# Minibinder variants against an Acidipropionibacterium HTH asnC-type domain-containing protein

The starting design was an 86-residue minibinder that laid two helices across a helix, a strand and the adjoining loops of its target, an HTH asnC-type domain-containing protein from Acidipropionibacterium. All structures and binding effects described here were computed, not measured.

Target: MARGEGLDSADRRLLAALAADGRAKLSALAQTTGMCVSTVQNRVRKLEEAGVIAGYRALVDPAAVGRPISAFVEIYAEPDDEDGVPEILEGIEEVTACWSVAGEATHLVKISVADAQALDHVLSRIRAAVRTRTRITMVLRTHFERSAAATTPDQ

Starting design: SNLTLPELQRLKRRLERIFDGQFKAFVDLHDRFRDAMSKIEAGTAGNIDELKVLAASLKRQIARVNRGFNRTLDQLAETYDAIAAA

A model of the two together, with the target as the first chain:
């Protein structure tokens, strides 16, 4: 049994509850986990201090903020440019995710835009920054997105 | 490229207009696809089989427009490179 070195089942239940509802009150977390409120508070604080909880963010509907169109962009960076791509793209607000990937593409990027002009502008900024070819795939629907921590162990 | 700088800049503007038209077509098809899917999911339409056929057709049209995006983006990339080299 791992003590103090890894996540126990109570920690995993807390993480799953918070991943499902980042605004969950301590009392609701206590009820869900069967712990008293003071224990929940202490465990959550320790998870935050350890960096297991990396932070809290609202999930914002891109359509509600005027960016109803999402797309994935494959980037084919030259070897000399590859390592600098994420830092450059982080400065482009329409870029919401960036991954290094295996395969012919070097990076996969997710964007949210309002219209054709915004899409062309974002792609032009990406091309100017990384001097590379891009390939776009438009998102038709988002069926779901969830945190990997949203599962709980069986009892 | 064999094109002069002014010719390249005219080609760029033409390709940008083509891209804008392709995106407008995508938006129209995407709106129609989402509307059809909303009606199918609501279960209130009396013509659900027709809506499913329409949605499948719209998805195929969207796929064709998306391939067009990528062809136009490739041409824009080549044109931008040629302008930068001139």
């Amino acid at each position: 049994m791992a003590r103090g070195e890894g996540l126990d089942s109570a920690d995993r239940r807390l993480l799953a509850a918070l991943a499902a509802d980042g605004r969950a009150k301590l009392s609701a977390l206590a009820q869900t986990t069967g712990m008293c409120v003071s224990t929940v508070q202490n465990r959550v604080r320790k998870l935050e201090e350890a960096g297991v909880i990396a932070g809290y963010r609202a999930l914002v509907d891109p359509a509600a903020v005027g960016r109803p169109i999402s797309a994935f962009v494959e980037i084919y960076a030259e070897p000399d440019d590859e390592d600098g791509v994420p830092e450059i793209l982080e400065g482009i607000e329409e870029v919401t995710a960036c991954w290094s990937v295996a395969g012919e593409a070097t990076h996969l990027v997710k964007i949210s835009v309002a219209d054709a002009q915004a899409l062309d502008h974002v792609l032009s900024r990406i091309r100017a920054a990384v001097r590379t070819r891009t390939r776009i795939t438009m998102v038709l629907r988002t069926h779901f997105e969830r945190s990997a921590a949203a599962t709980t162990p069986d009892q | 490229s064999n094109l002069t700088l002014p010719e390249l800049q005219r080609l760029k503007r033409r390709l940008e207009r083509i891209f804008d038209g392709q995106f407008k077509a995508f938006v129209d098809l995407h709106d129609r696809f989402r509307d059809a899917m909303s009606k199918i999911e609501a279960g209130t339409a009396g013509n659900i089989d027709e809506l499913k056929v329409l949605a499948a057709s719209l998805k195929r049209q969207i796929a064709r427009v998306n391939r067009g995006f990528n062809r136009t983006l490739d041409q824009l990339a080549e044109t931008y490179d040629a302008i930068a080299a001139a």

Binder helix 1 ran from target D120 past I69 to R141, while helix 2 followed target L140, M138 and I136 toward R127. Each design below was built on the best one so far, called the parent, and compared with it.

Design 1. F19L with S38D was predicted to bind better. In helix 1, the smaller L19 traded contact with target L119 and D120 for A116. S38 had lacked a stable partner, whereas D38 formed a salt bridge with target R141. Either the repacking or the charge pair could explain the gain, and both swaps were carried forward.

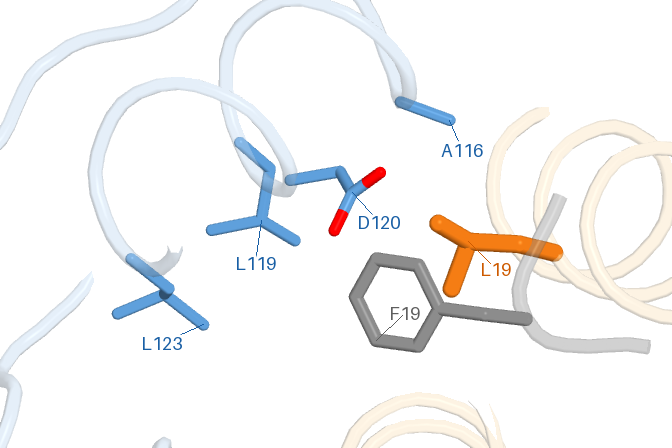
F19L beside target A116, L119, D120 and L123, with the old side chain gray, the new one orange and target residues blue. Each close-up shows one of several predicted models, with close polar atoms joined by dashes; the discussion ignores those that don't recur across predictions.

Design 2. N70I was predicted to bind far worse and was dropped. N70, in helix 2, had rested against target R135 and I136 and hydrogen-bonded to the I136 backbone. With isoleucine, the binder could not be placed reliably, perhaps because a hydrocarbon side chain cannot supply that bond.

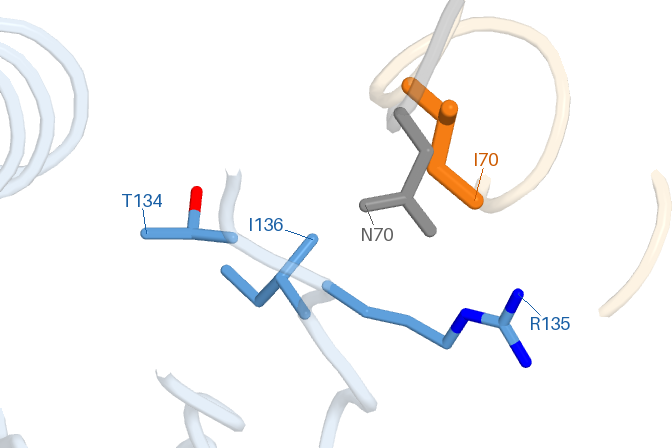
N70I beside target T134, R135 and I136.

Design 3. With F23V and L73R, the modelled interaction got weaker, so the parent stayed. F23 had covered target I69 and V113 through A116, but valine reached only A116 and L119. R73, in helix 2, exchanged leucine's packing against target L123 and I136 for a hydrogen bond to T134 and a position near the like-charged R127. Lost nonpolar contact and repulsion may both have contributed.

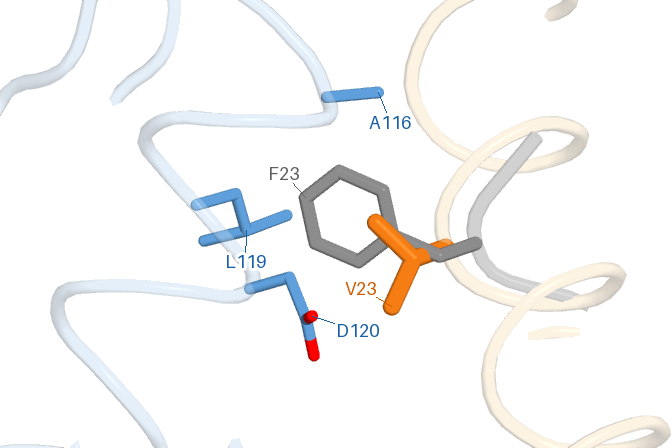
F23V near target A116, L119 and D120, with the old binder laid onto the new pose.

Design 4. R34N was predicted to strengthen binding and was kept. The helix 1 arginine had only grazed target R141. Asparagine lay against that residue and hydrogen-bonded both to it and to the target L140 backbone. A short, neutral amide probably suited this loop better than a second positive charge.

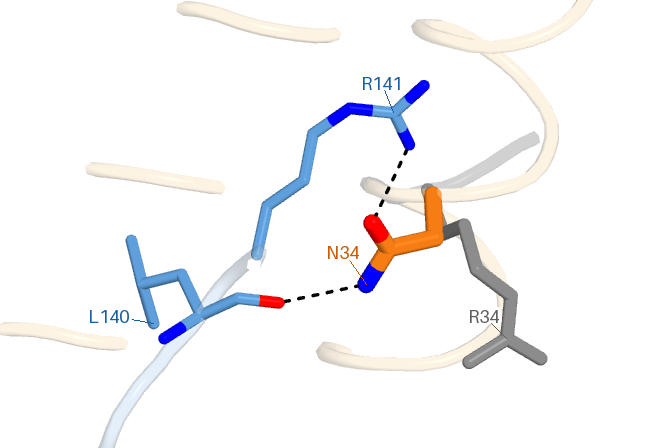
R34N beside target L140 and R141.

Design 5. F26I with D74E gave a poorer predicted binder and was set aside. The F26 ring in helix 1 had spanned target I69, M138 and L140; isoleucine retained only M138, and the binder shifted on the target. In helix 2, D74 had merely brushed target T134, and E74 found no lasting partner. The lost ring seemed the likelier cause, though neither swap was tested alone.

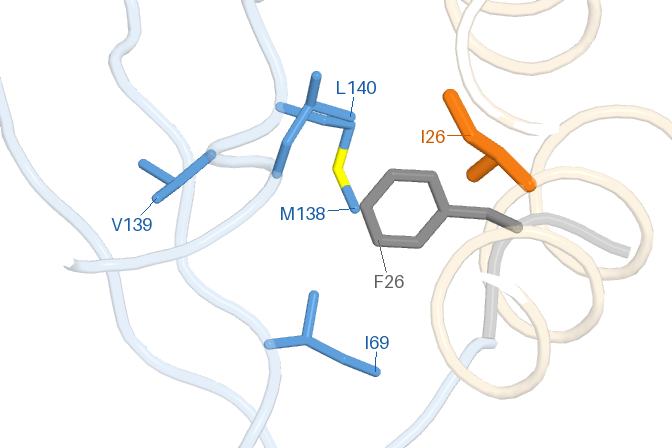
F26I among target I69, M138, V139 and L140.

Design 6. M37L left predicted binding about the same and was not adopted. Both side chains leaned on target R141 from helix 1, suggesting that either could cover it. Binder F33 lost its contact with that arginine, while binder L73 gained a backbone hydrogen bond to target R127.

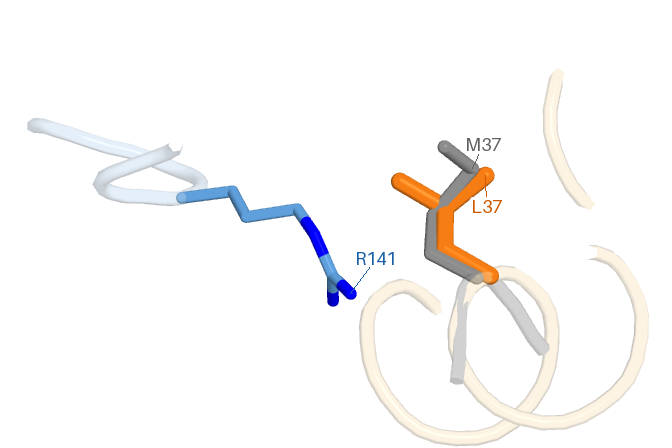
M37L next to target R141.

Design 7. E41Q with L76M was expected neither to help nor to hurt, and the parent remained. Q41 replaced a salt bridge to target R141 with a hydrogen bond, perhaps tolerable because binder D38 still offered a negative charge. In helix 2, M76 settled against target D120, which leucine had hardly reached.

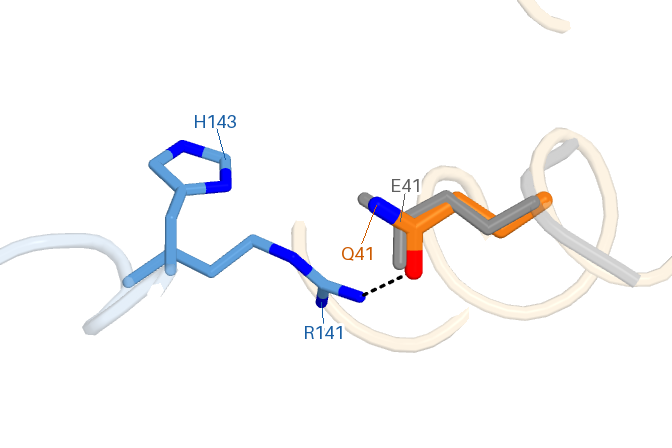
E41Q near target R141 and H143.

Design 8. With T4S, the modelled interaction was essentially unchanged, and the swap was not kept. Neither threonine nor serine made a persistent target contact from this loop near the binder's N-terminus.

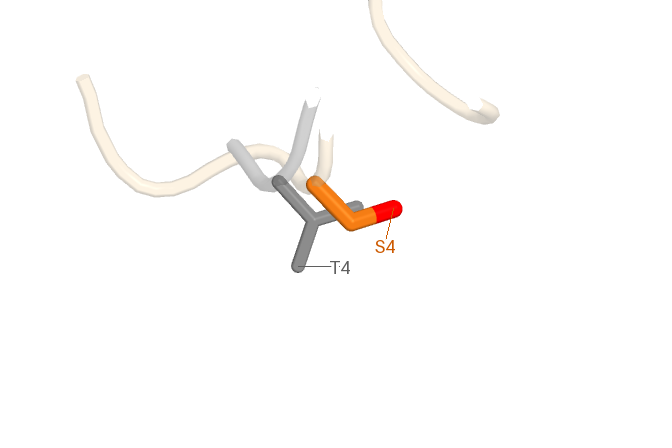
T4S, with no target residue near enough to draw.

Design 9. N70G was predicted to weaken binding greatly and was rejected. Glycine gave up the packing against target R135 and I136 and the hydrogen bond to the I136 backbone. Binder N66 lost its bond to that backbone too. Together with N70I, this suggested that the target strand needed a polar side chain here.

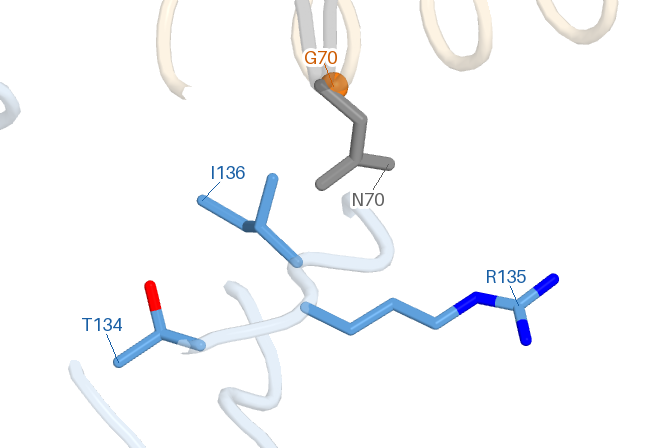
N70G alongside target T134, R135 and I136.

Design 10. H30R made little difference to predicted binding, so the parent kept histidine. H30, in helix 1, had contacted target I69 and L140 and hydrogen-bonded to the L140 backbone. Arginine still touched L140 but bonded to the target P68 backbone instead, plausibly an even exchange.

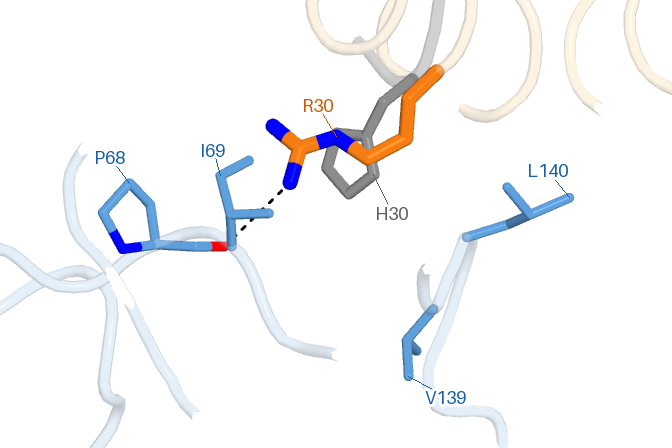
H30R among target P68, I69, V139 and L140.

Design 11. F26I with A77W was expected to hurt, and neither swap was retained. I26 again held target M138 but lost I69 and L140, and the binder moved. In helix 2, A77 had touched target R127, whereas the bulky tryptophan lay against R131, T132 and R133. The resemblance to design 5 pointed toward F26I without isolating it.

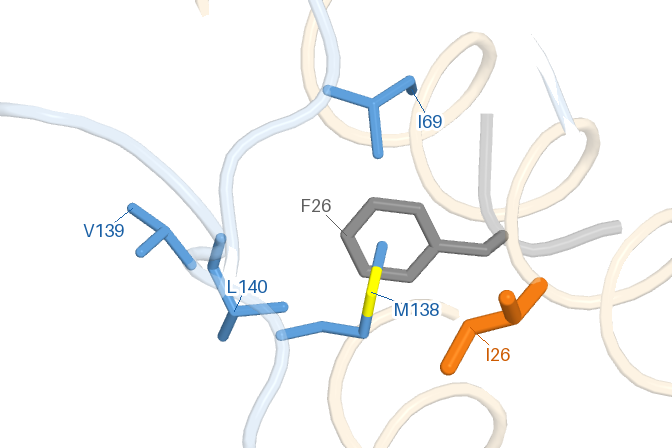
F26I facing target I69, M138, V139 and L140.

Design 12. F33S, N66Y and F69I together made a much poorer predicted binder, leaving the parent in place. S33 lost the ring's contacts with target L140 and R141. Y66 lay along target I136 to M138 and kept asparagine's bond to the I136 backbone, but not the one to M138. Binder I69 touched target M138 but no longer L119. Any of these losses could have mattered.

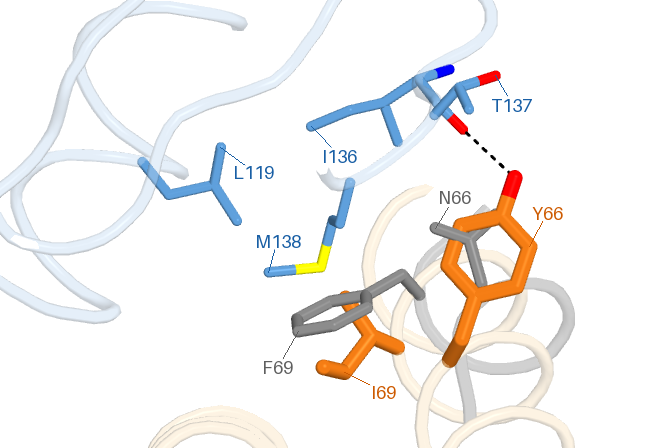
N66Y and F69I near target L119, I136, T137 and M138.

Design 13. With I62A, the modelled interaction got stronger, and this design became the parent. Both residues touched target L140 from helix 2, and binder F23 gained contact with target M138. The smaller side chain may have eased crowding, although the contacts did not clearly explain the gain.

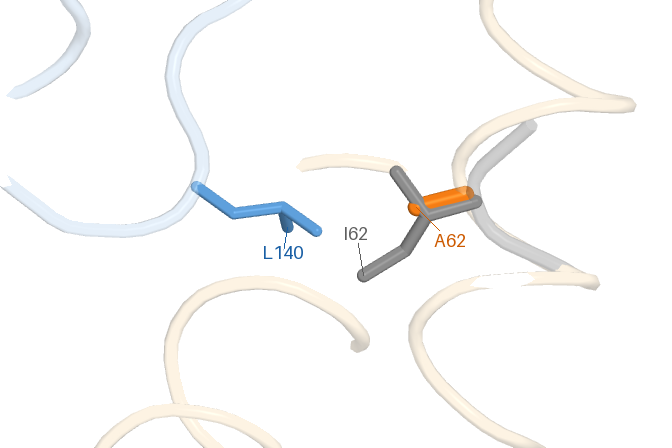
I62A next to target L140.

Design 14. F26R was predicted to bind much worse and was discarded. Arginine kept target M138 and hydrogen-bonded to the V139 backbone, but lost I69 and L140. Binder L19 and F23 also shed contacts. Like isoleucine, it seemed unable to replace a broad ring on this nonpolar patch, and its charge probably added a penalty.

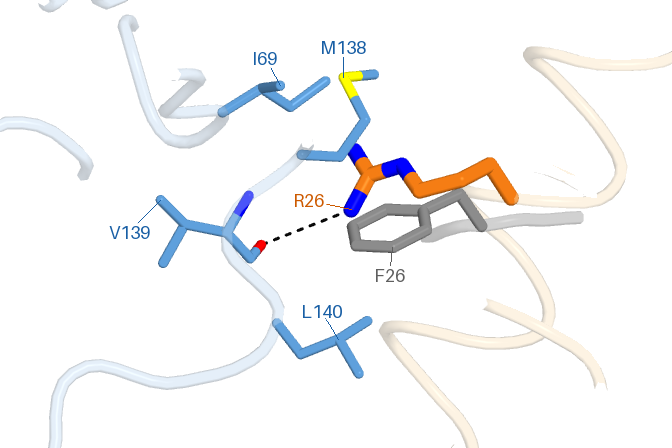
F26R among target I69, M138, V139 and L140.

Design 15. H30Y, N34I and E41W were together expected to hurt severely and were not kept. Y30 preserved packing on target I69 and L140 but lost the bond to the L140 backbone. I34 only skimmed target L140 and R141, where asparagine had made hydrogen bonds, and W41 forfeited the salt bridge to R141. Stripping this loop of polar partners was the likely cost.

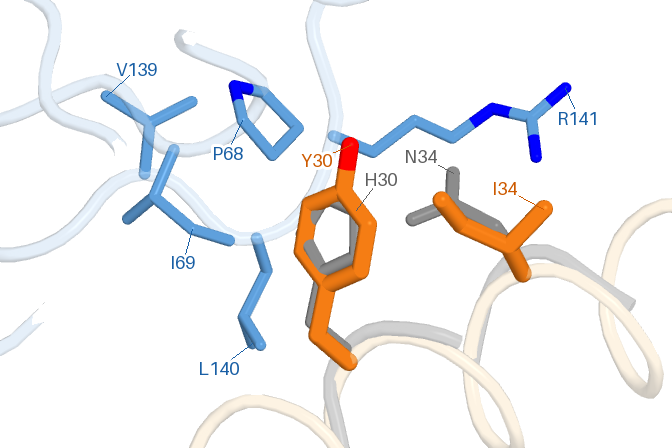
H30Y and N34I near target P68, I69, V139, L140 and R141.

Design 16. H30R, K59Q and F69M produced a better predicted binder, and all were kept. R30 moved histidine's backbone hydrogen bond from target L140 to P68 while still touching I69 and L140. In helix 2, Q59 contacted target L140 as lysine had, and the flexible M69 kept target M138 while trading L119 for I136. Since H30R alone had been neutral in an earlier parent, the gain may have come from the other swaps or the combination.

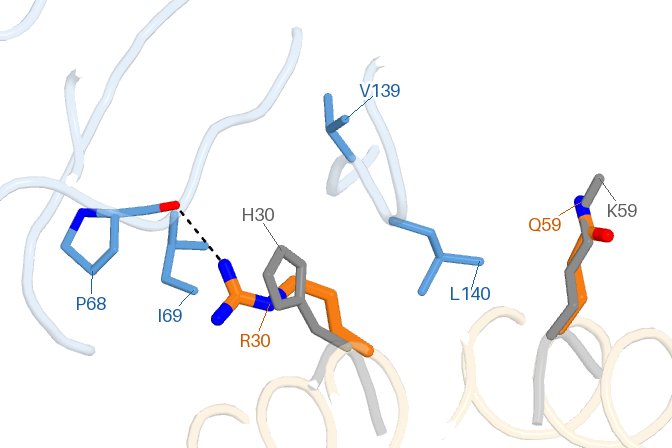
H30R and K59Q near target P68, I69, V139 and L140.

Design 16 was the best overall and was predicted to bind far better than the start. It carried F19L, H30R, R34N, S38D, K59Q, I62A and F69M, and its interface was modelled with confidence.

Final design: SNLTLPELQRLKRRLERILDGQFKAFVDLRDRFNDAMDKIEAGTAGNIDELKVLAASLQRQAARVNRGMNRTLDQLAETYDAIAAA

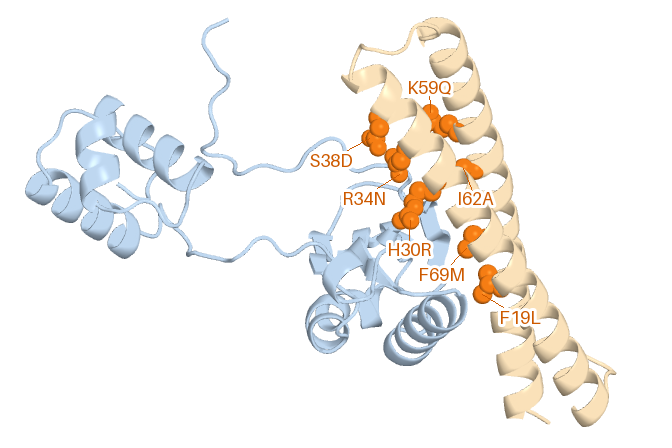
The whole final complex, with the target pale blue, the binder pale orange and side chains that differ from the start as orange spheres.

Against this target, the predictions favored aromatic rings at binder positions 23 and 26, over the nonpolar surface around target I69, A116, M138 and L140. They also favored short amides that bonded to target backbone: N70 at I136, N34 at L140 and, less certainly, N66 at I136 and M138. Target R141 was suited by acidic or neutral polar partners at binder 34, 38 and 41, with nonpolar cover from 33 and 37. Alanine was preferred to isoleucine at binder 62, and the best design had medium-sized nonpolar residues at 19, 69 and 73. The changes to avoid were replacing binder N70 or F26 and, on evidence from combined swaps, removing polar partners of the target L140–R141 loop or placing positive charge near target R127.